# An antibody Fv against FAD synthase, replacement by replacement

The starting design is an antibody Fv for which modelling finds no reliable placement on its target, FAD synthase (ribL) from Halorubrum lacusprofundi. All structures and changes in binding described here are computed, not measured.

Target sequence: MTRVVAQGTFDLLHPGHVHYLEDAATYGDELHAIVARRTNVTHKPAPILCAEQRRDMVAALTAVDEAHLGHPEDVFVPIQRLDPDVIVLGFDQHHDEADIAAALAERGIDCRVERASGRDPRYEDELLSSGDIVDRILKQRGSDCDGAREGQR

Starting design: VH: EVQLVQSGAEVKKPGESLKISCKGSGYSFTVYWIGWVRQMPGKGLEWMGFIFPASSDTRYSPSFQGQVTISADKSISTAYLQWSSLKASDTAMYYCAKPWRFGDHRPFDYWGQGTLVTVSS VL: DIVMTQSPDSLAVSLGERATINCKSSQSILYSSKNKNYLAWYQQKPGQPPKLLIYWASTLESGVPDRFSGSGSGTDFTLTISSLQAEDVAVYYCQQYYVLPHTFGQGTKVEIK

The predicted pose of the binder on its target:
Amino acid sequence: MTRVVAQGTFDLLHPGHVHYLEDAATYGDELHAIVARRTNVTHKPAPILCAEQRRDMVAALTAVDEAHLGHPEDVFVPIQRLDPDVIVLGFDQHHDEADIAAALAERGIDCRVERASGRDPRYEDELLSSGDIVDRILKQRGSDCDGAREGQR
Amino acid sequence: EVQLVQSGAEVKKPGESLKISCKGSGYSFTVYWIGWVRQMPGKGLEWMGFIFPASSDTRYSPSFQGQVTISADKSISTAYLQWSSLKASDTAMYYCAKPWRFGDHRPFDYWGQGTLVTVSS
Amino acid sequence: DIVMTQSPDSLAVSLGERATINCKSSQSILYSSKNKNYLAWYQQKPGQPPKLLIYWASTLESGVPDRFSGSGSGTDFTLTISSLQAEDVAVYYCQQYYVLPHTFGQGTKVEIK
């Protein structure tokens, strides 16, 4: 049995998240997904959904065997708890594979680091990021709501 | 030196509550699983469950789920096993134990000295 | 749950002779991608906690005498004491740690004949 870990925010789920997790699952027999806490999302807007909801949605995906909340202070705590064989980074994650591998080795974790492939759009109007989903909502609902409140424009 | 030191023997009556302890020292307590093993008089070893102190993630054998509570206090490097209402069939030796390595698929290489719990009317 | 079955339940062996204990799992405990069997052997002397002897079916724990050895794969495992010593009188347990719960065998008592 090969245990694989994937990690991310997994806010508003989209086909990019599903592709990442499906690709990560191909590296082993058991896929564990670690869902980042809001406090650990520091270089982009805070997630829309609470961590427990995001974890529950990820756990429902066919590719995922178990989903876990990240640790509020130390991102390596879930890794030490699970001791995976492979960690798969997301395609767009800016973490350096070598830096992650060095940090794992320093902690005595014997784990290979891989990076998932990207996913191109397959449909004309497909949204592949939580940001794109939020933008679409604001354009469609913000205009509609503004028009309804201030009269039909 | 890695050590697991358990609380002393207990003599109890059915229906009483009990919390026994296991203090870990000589290692980073919070990042290793620590478990409990029961040995009834004249019987073999039974895996009860374990806890990961840093996250409080706790897993139980189906035979013990709902029968005991496993917990930990990170600030004093101590794991606990507790009953809300003891039965005579809880009479046993209880060991805490931990692996030498990270992860939940590891054998127990460090063991406490055991805590004898006797439950009788 | 994976059931671990040991045989024999008890064993009497003359000093200096070979002792052999068998352990069988109800399912394979071989982690094929790493080629590792998630099986441990423990020794428990009267009034003492168990002591880890062997892990991964055949790897000797540090400080354990090399008269102890483990073998087997998949579902069938063996602990061998090549030359029994007086201090080897104990109950021996196998354990799988492949899946939760990490079940033990029922134990094998080893005595001097």
């Amino acid at each position: 049995m090969t245990r694989v870990v994937a990690q991310g925010t997994f806010d508003l789920l989209h086909p990019g998240h599903v592709h990442y997790l499906e690709d990560a699952a191909t590296y082993g027999d058991e896929l564990h997904a670690i869902v980042a806490r809001r406090t650990n999302v520091t270089h982009k807007p805070a997630p829309i959904l609470c961590a427990e909801q995001r974890r529950d949605m990820v756990a429902a995906l066919t590719a995922v065997d178990e989903a876990h909340l990240g640790h509020p202070e130390d991102v390596f705590v879930p890794i030490q708890r699970l001791d995976p064989d492979v960690i798969v980074l997301g395609f767009d994650q800016h973490h350096d594979e070598a830096d992650i591998a060095a940090a794992l080795a320093e902690r005595g974790i014997d784990c290979r680091v891989e990076r998932a492939s990207g996913r191109d759009p397959r449909y004309e109007d497909e949204l592949l990021s939580s940001g794109d989903i939020v933008d679409r909502i604001l354009k469609q609902r913000g205009s509609d709501c503004d028009g309804a409140r201030e009269g039909q424009r | 030196e890695v050590q697991l030191v358990q609380s002393g023997a207990e003599v109890k009556k059915p229906g009483e509550s009990l919390k026994i302890s296991c203090k870990g020292s000589g290692y980073s307590f919070t990042v290793y699983w620590i478990g409990w093993v029961r040995q009834m008089p004249g019987k073999g070893l039974e895996w009860m469950g374990f806890i990961f102190p840093a996250s409080s993630d706790t897993r139980y054998s189906p035979s013990f789920q709902g029968q005991v509570t496993i917990s930990a206090d990170k600030s004093i490097s101590t794991a606990y096993l507790q009953w809300s209402s003891l039965k005579a069939s809880d009479t046993a030796m209880y060991y805490c134990a931990k692996p030498w390595r990270f992860g939940d698929h590891r054998p127990f290489d460090y063991w406490g000295q055991g805590t004898l719990v006797t439950v009788s009317s | 749950d994976i059931v671990m079955t040991q045989s024999p339940d008890s064993l009497a062996v003359s000093l200096g002779e070979r002792a052999t204990i068998n352990c069988k799992s109800s399912q394979s405990i071989l982690y094929s991608s790493k080629n590792k069997n998630y099986l441990a052997w423990y020794q428990q002397k009267p009034g003492q906690p168990p002591k880890l002897l062997i892990y991964w079916a055949s790897t000797l724990e540090s400080g354990v005498p090399d008269r102890f050895s483990g073998s087997g794969s998949g579902t069938d495992f063996t602990l061998t004491i090549s030359s029994l010593q007086a201090e080897d009188v104990a109950v021996y347990y196998c354990q799988q740690y492949y899946v939760l719960p990490h079940t033990f065998g029922q134990g094998t008592k080893v005595e001097i004949k």

Binder residues carry H: for the heavy chain or L: for the light chain, and target residues have no prefix. Numbering is sequential along each chain.

## The light-chain loop CDR-L1

Can L:K34->R be regarded as beneficial for engaging the target?

Prediction: No, it is detrimental. The replacement keeps the positive charge but spreads it over a broader group. Neither version has a dependable pose, so contacts cannot explain the loss. L:K34 stays.

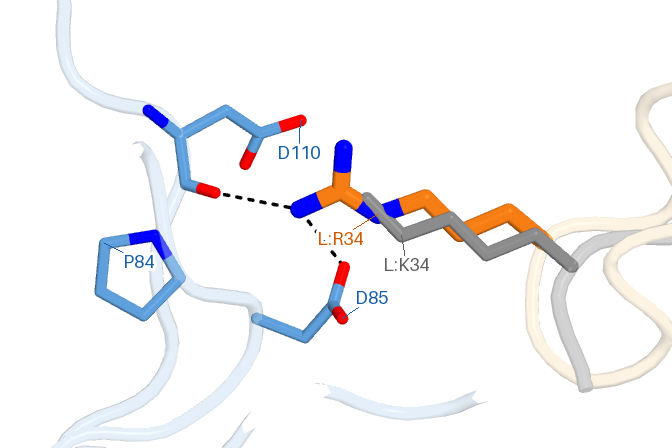
L:K34->R near P84, D85 and D110, with the old side chain gray, the new one orange and target residues blue. Dashes in these pictures mark polar contacts in a single prediction; the description keeps to bonds found in a majority of the models.

## The heavy-chain loops

Would the H:V31->T + H:H105->R mutant be preferred over the starting design?

Prediction: Yes, it binds better. The Fv now takes a defined position. In CDR-H1, H:T31 rests against Q80 on a target helix. In CDR-H3, H:R105 hydrogen-bonds to the M1 backbone, despite the like charge of R3 nearby. Arginine's reach may matter, but the two effects cannot be separated. Both replacements are carried forward.

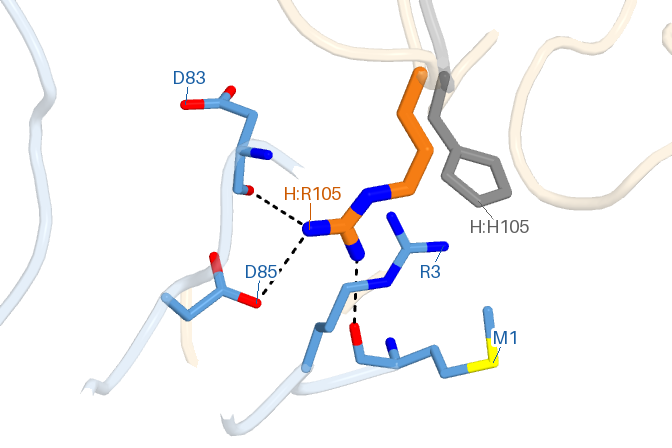
H:H105->R with target M1, R3, D83 and D85.

What is the verdict on H:W33->F + H:R105->H: a help, a hindrance, or neither?

Prediction: A major hindrance, and neither replacement is kept. In the best design so far, H:W33 of CDR-H1 lies against R81 and hydrogen-bonds to its backbone. Phenylalanine lacks the ring NH for that bond, and histidine may fall short of M1. The mutant has no settled pose, and either change could be responsible.

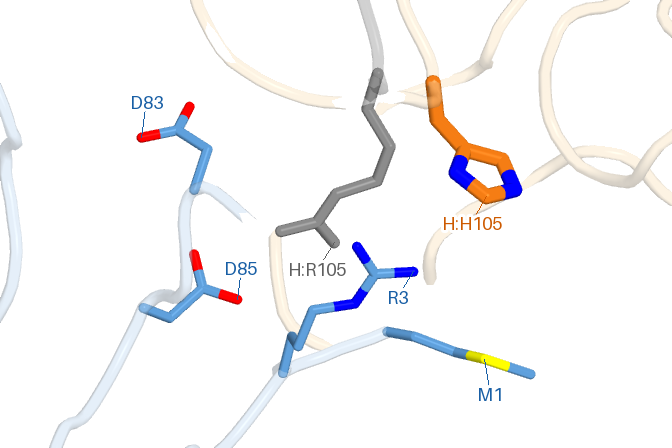
H:R105->H with target M1, R3, D83 and D85.

Will H:G103->A + H:R105->H let the binder engage the target more strongly?

Prediction: No, much less strongly. H:G103 in CDR-H3 makes a backbone-to-backbone hydrogen bond with Q80. A methyl group might disturb that close approach, but the arginine that reaches M1 is removed too. Placement becomes uncertain, and the pair is dropped.

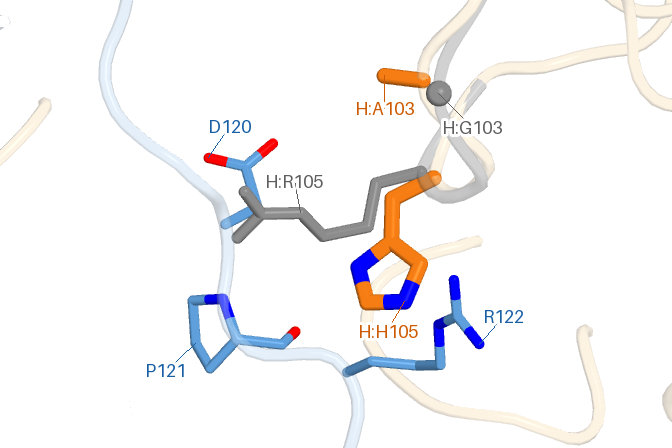
H:G103->A + H:R105->H near target D120, P121 and R122, with the old binder laid onto the new pose.

Does H:T31->Q + H:R105->H make a better or a worse binder?

Prediction: A far worse binder, so nothing is carried forward. A longer side chain replaces the compact threonine beside Q80, while position 105 again loses its arginine. With no reliable pose, glutamine's own effect is unknown.

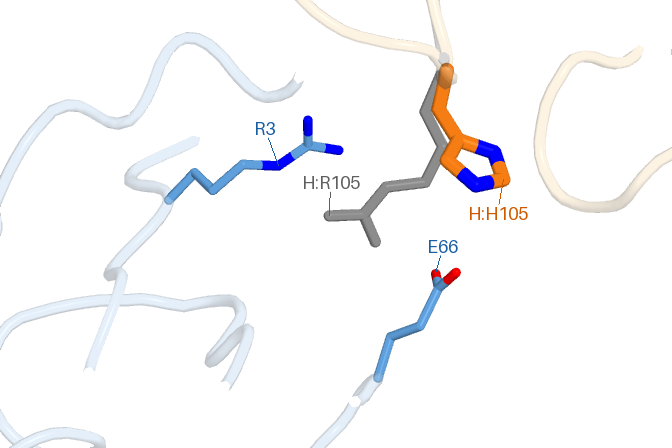
H:R105->H near target R3 and E66, with the old binder laid onto the new pose.

Can H:D57->H + H:R105->H be regarded as beneficial?

Prediction: No, it is highly detrimental. H:D57 in CDR-H2 sits against R81 and forms a salt bridge, which a mostly neutral histidine is unlikely to sustain. The mutant loses its defined position and is set aside, though the change at 105 could account for that by itself.

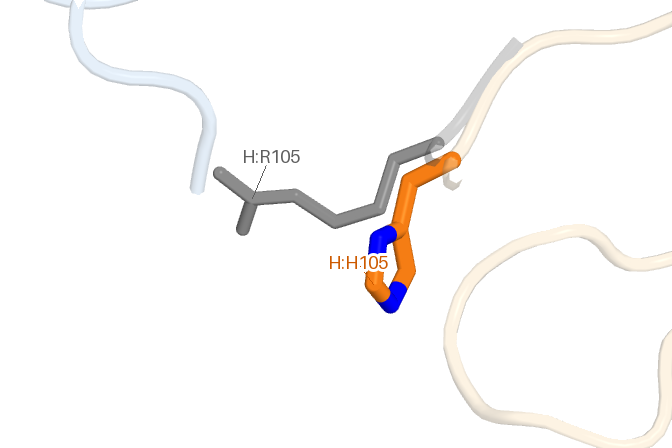
H:R105->H, with the old binder laid onto the new pose and no target residue close enough to draw.

Would the H:D57->E + H:R105->H mutant be preferred over the best design so far?

Prediction: No, the best design so far binds much better and is retained. Glutamate preserves the negative charge that pairs with R81, yet no dependable pose emerges. All five mutants that restore H:H105 fare far worse, which suggests that the arginine matters, although none tests it alone.

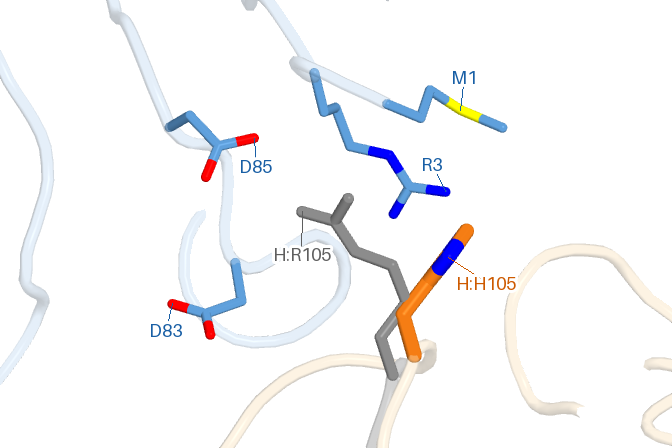
H:R105->H with target M1, R3, D83 and D85.

## Around R81 and the target's N-terminus

Is H:S55->D + L:V99->R a help, a hindrance, or neither?

Prediction: A great help. In CDR-H2, serine's hydrogen bond to R81 gives way to a salt bridge from H:D55, which also nestles against V77 and R81. In CDR-L3, L:V99 has no lasting target contact, whereas the longer L:R99 reaches M1. Elsewhere, H:T31 leaves Q80, and H:R59 comes near the like charge of R81. The new contacts plausibly outweigh these costs, though each replacement's share is unknown. Both are kept.

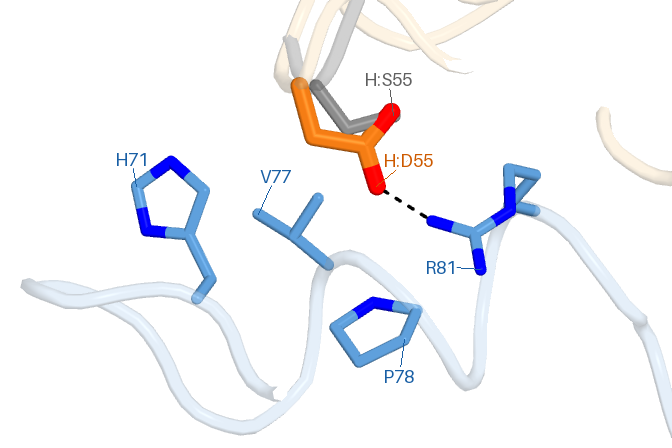
H:S55->D with target H71, V77, P78 and R81.

Will H:W33->G + L:R99->V let the binder engage the target more strongly?

Prediction: No, far less strongly. Glycine removes the entire ring that touches R81 and bonds to its backbone, while valine takes away the arginine resting on M1. Either loss could unsettle the pose. H:W33 and L:R99 remain.

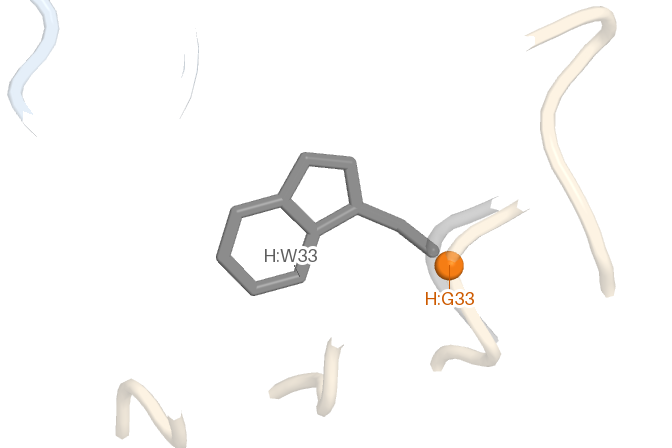
H:W33->G, with the old binder laid onto the new pose and no target residue close enough to draw.

## The contacts of CDR-H3 and CDR-H2

Does H:G103->A alone make a better or a worse binder?

Prediction: A far worse binder. Even with H:R105 present, one added methyl group leaves the Fv without a clear placement. The backbone bond to Q80 probably needs glycine's small size or its freedom to adopt unusual backbone angles. Glycine stays.

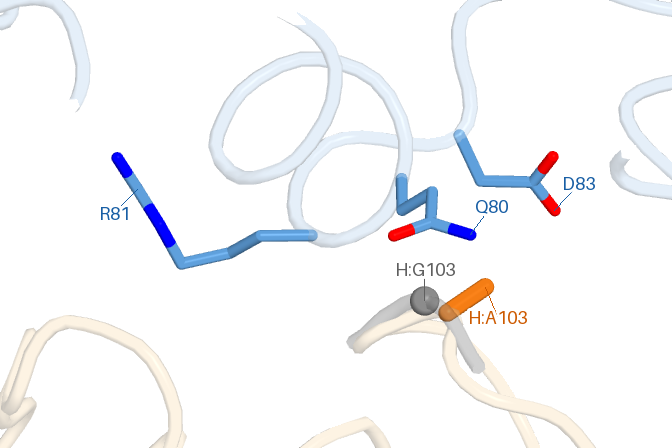
H:G103->A with target Q80, R81 and D83.

Can H:R59->S be regarded as beneficial?

Prediction: No, it is detrimental. H:R59 in CDR-H2 forms a salt bridge with E66 on a target strand. Serine makes no persistent contact, and packing is also lost between H:A54 and V77 and between L:Y31 and M1. The arginine appears to be worth any repulsion from nearby R81, and it is retained.

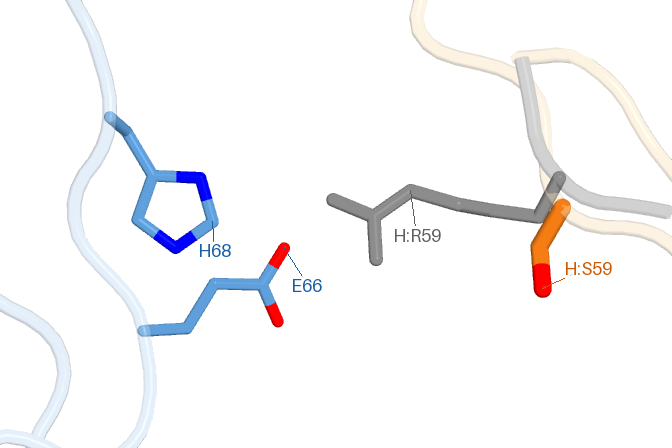
H:R59->S with target E66 and H68.

Would the H:R106->Y mutant be preferred over the best design so far?

Prediction: Yes, it binds better. This CDR-H3 position trades a salt bridge with D83, in a target loop, for a hydrogen bond and packing against the same residue. Tyrosine may fit more snugly, or ease the crowding of positive charge in a loop that also holds H:R101 and H:R105. It is carried forward.

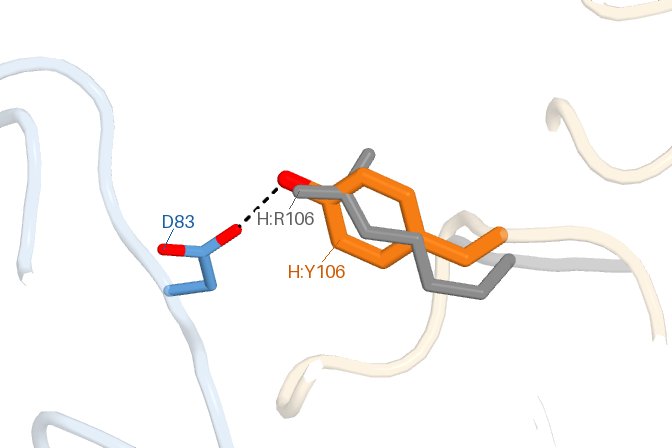
H:R106->Y with target D83.

What is the verdict on H:D55->Q: a help, a hindrance, or neither?

Prediction: A hindrance. Glutamine hydrogen-bonds to R81 and the L69 backbone and touches V77 and P78, but gives up the salt bridge. H:F52 also loses contact with Q80, and H:A54 with H71 and V77. A short, charged side chain seems to satisfy R81 without displacing its neighbours, so H:D55 stays.

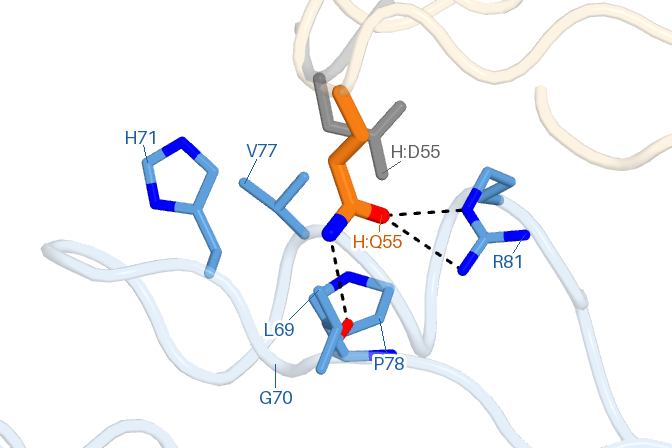
H:D55->Q with target L69, G70, H71, V77, P78 and R81.

Will H:F52->E + H:A54->S let the binder engage the target more strongly?

Prediction: No, much less strongly. In CDR-H2, H:F52 spans V77, Q80 and R81, while H:A54 touches V77 and bonds through its backbone to H71. More polar side chains probably suit this patch around a valine poorly, but the mutant cannot be placed reliably and neither replacement is tested alone. Both are discarded.

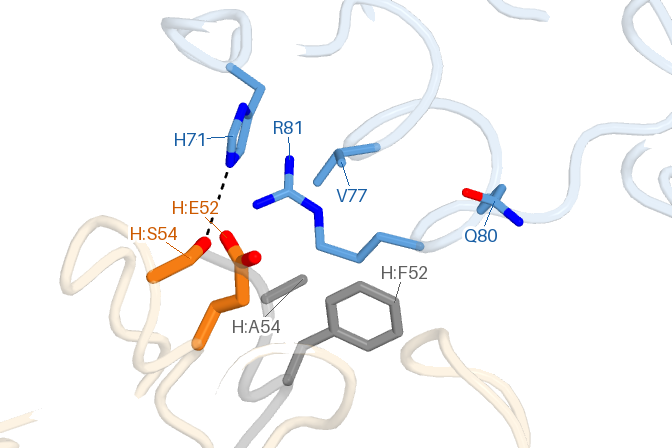
H:F52->E + H:A54->S with target H71, V77, Q80 and R81.

## The whole interface

The overall best design carries H:V31->T + H:S55->D + H:H105->R + H:R106->Y + L:V99->R. It has a well-defined modelled interface and is predicted to bind far better than the start.

Final design: VH: EVQLVQSGAEVKKPGESLKISCKGSGYSFTTYWIGWVRQMPGKGLEWMGFIFPADSDTRYSPSFQGQVTISADKSISTAYLQWSSLKASDTAMYYCAKPWRFGDRYPFDYWGQGTLVTVSS VL: DIVMTQSPDSLAVSLGERATINCKSSQSILYSSKNKNYLAWYQQKPGQPPKLLIYWASTLESGVPDRFSGSGSGTDFTLTISSLQAEDVAVYYCQQYYRLPHTFGQGTKVEIK

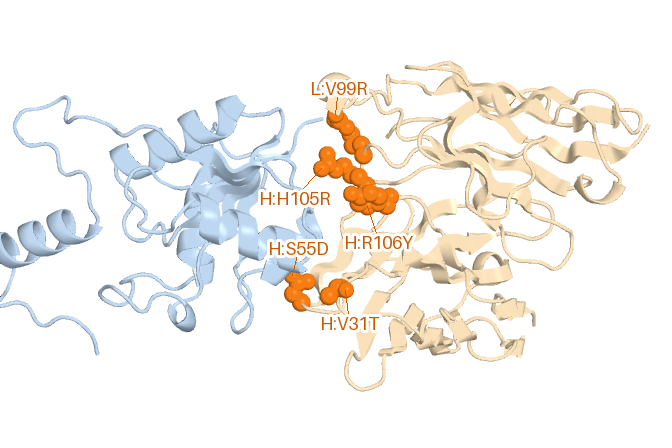
The final complex, with the target pale blue, the binder pale orange and side chains that differ from the start as orange spheres.

The predictions favor a binder that meets the helical residues V77, Q80 and R81 with aromatic rings and short acids. H:W33 and H:F52 supply packing beside the small H:A54, while H:D55 and H:D57 pair with R81. Glycine at H:103 bonds to the Q80 backbone, and arginine at H:59 reaches E66.

Around D83, D85 and the target's N-terminus, they favor tyrosine at H:106 and arginine at H:105, which in the final model bonds to the M1 and D83 backbones and pairs with D85. H:R101, H:D104 and L:K34 form salt bridges with D83, R3 and D85 respectively. H:F102 packs among Q80, D83, G108 and I109, while L:Y31, L:Y98 and L:R99 gather around M1.

Single replacements argue against alanine at H:103, serine at H:59, glutamine at H:55 and arginine at L:34. With less certainty, paired replacements argue against histidine at H:105, shrinking H:W33, or making H:F52 and H:A54 polar.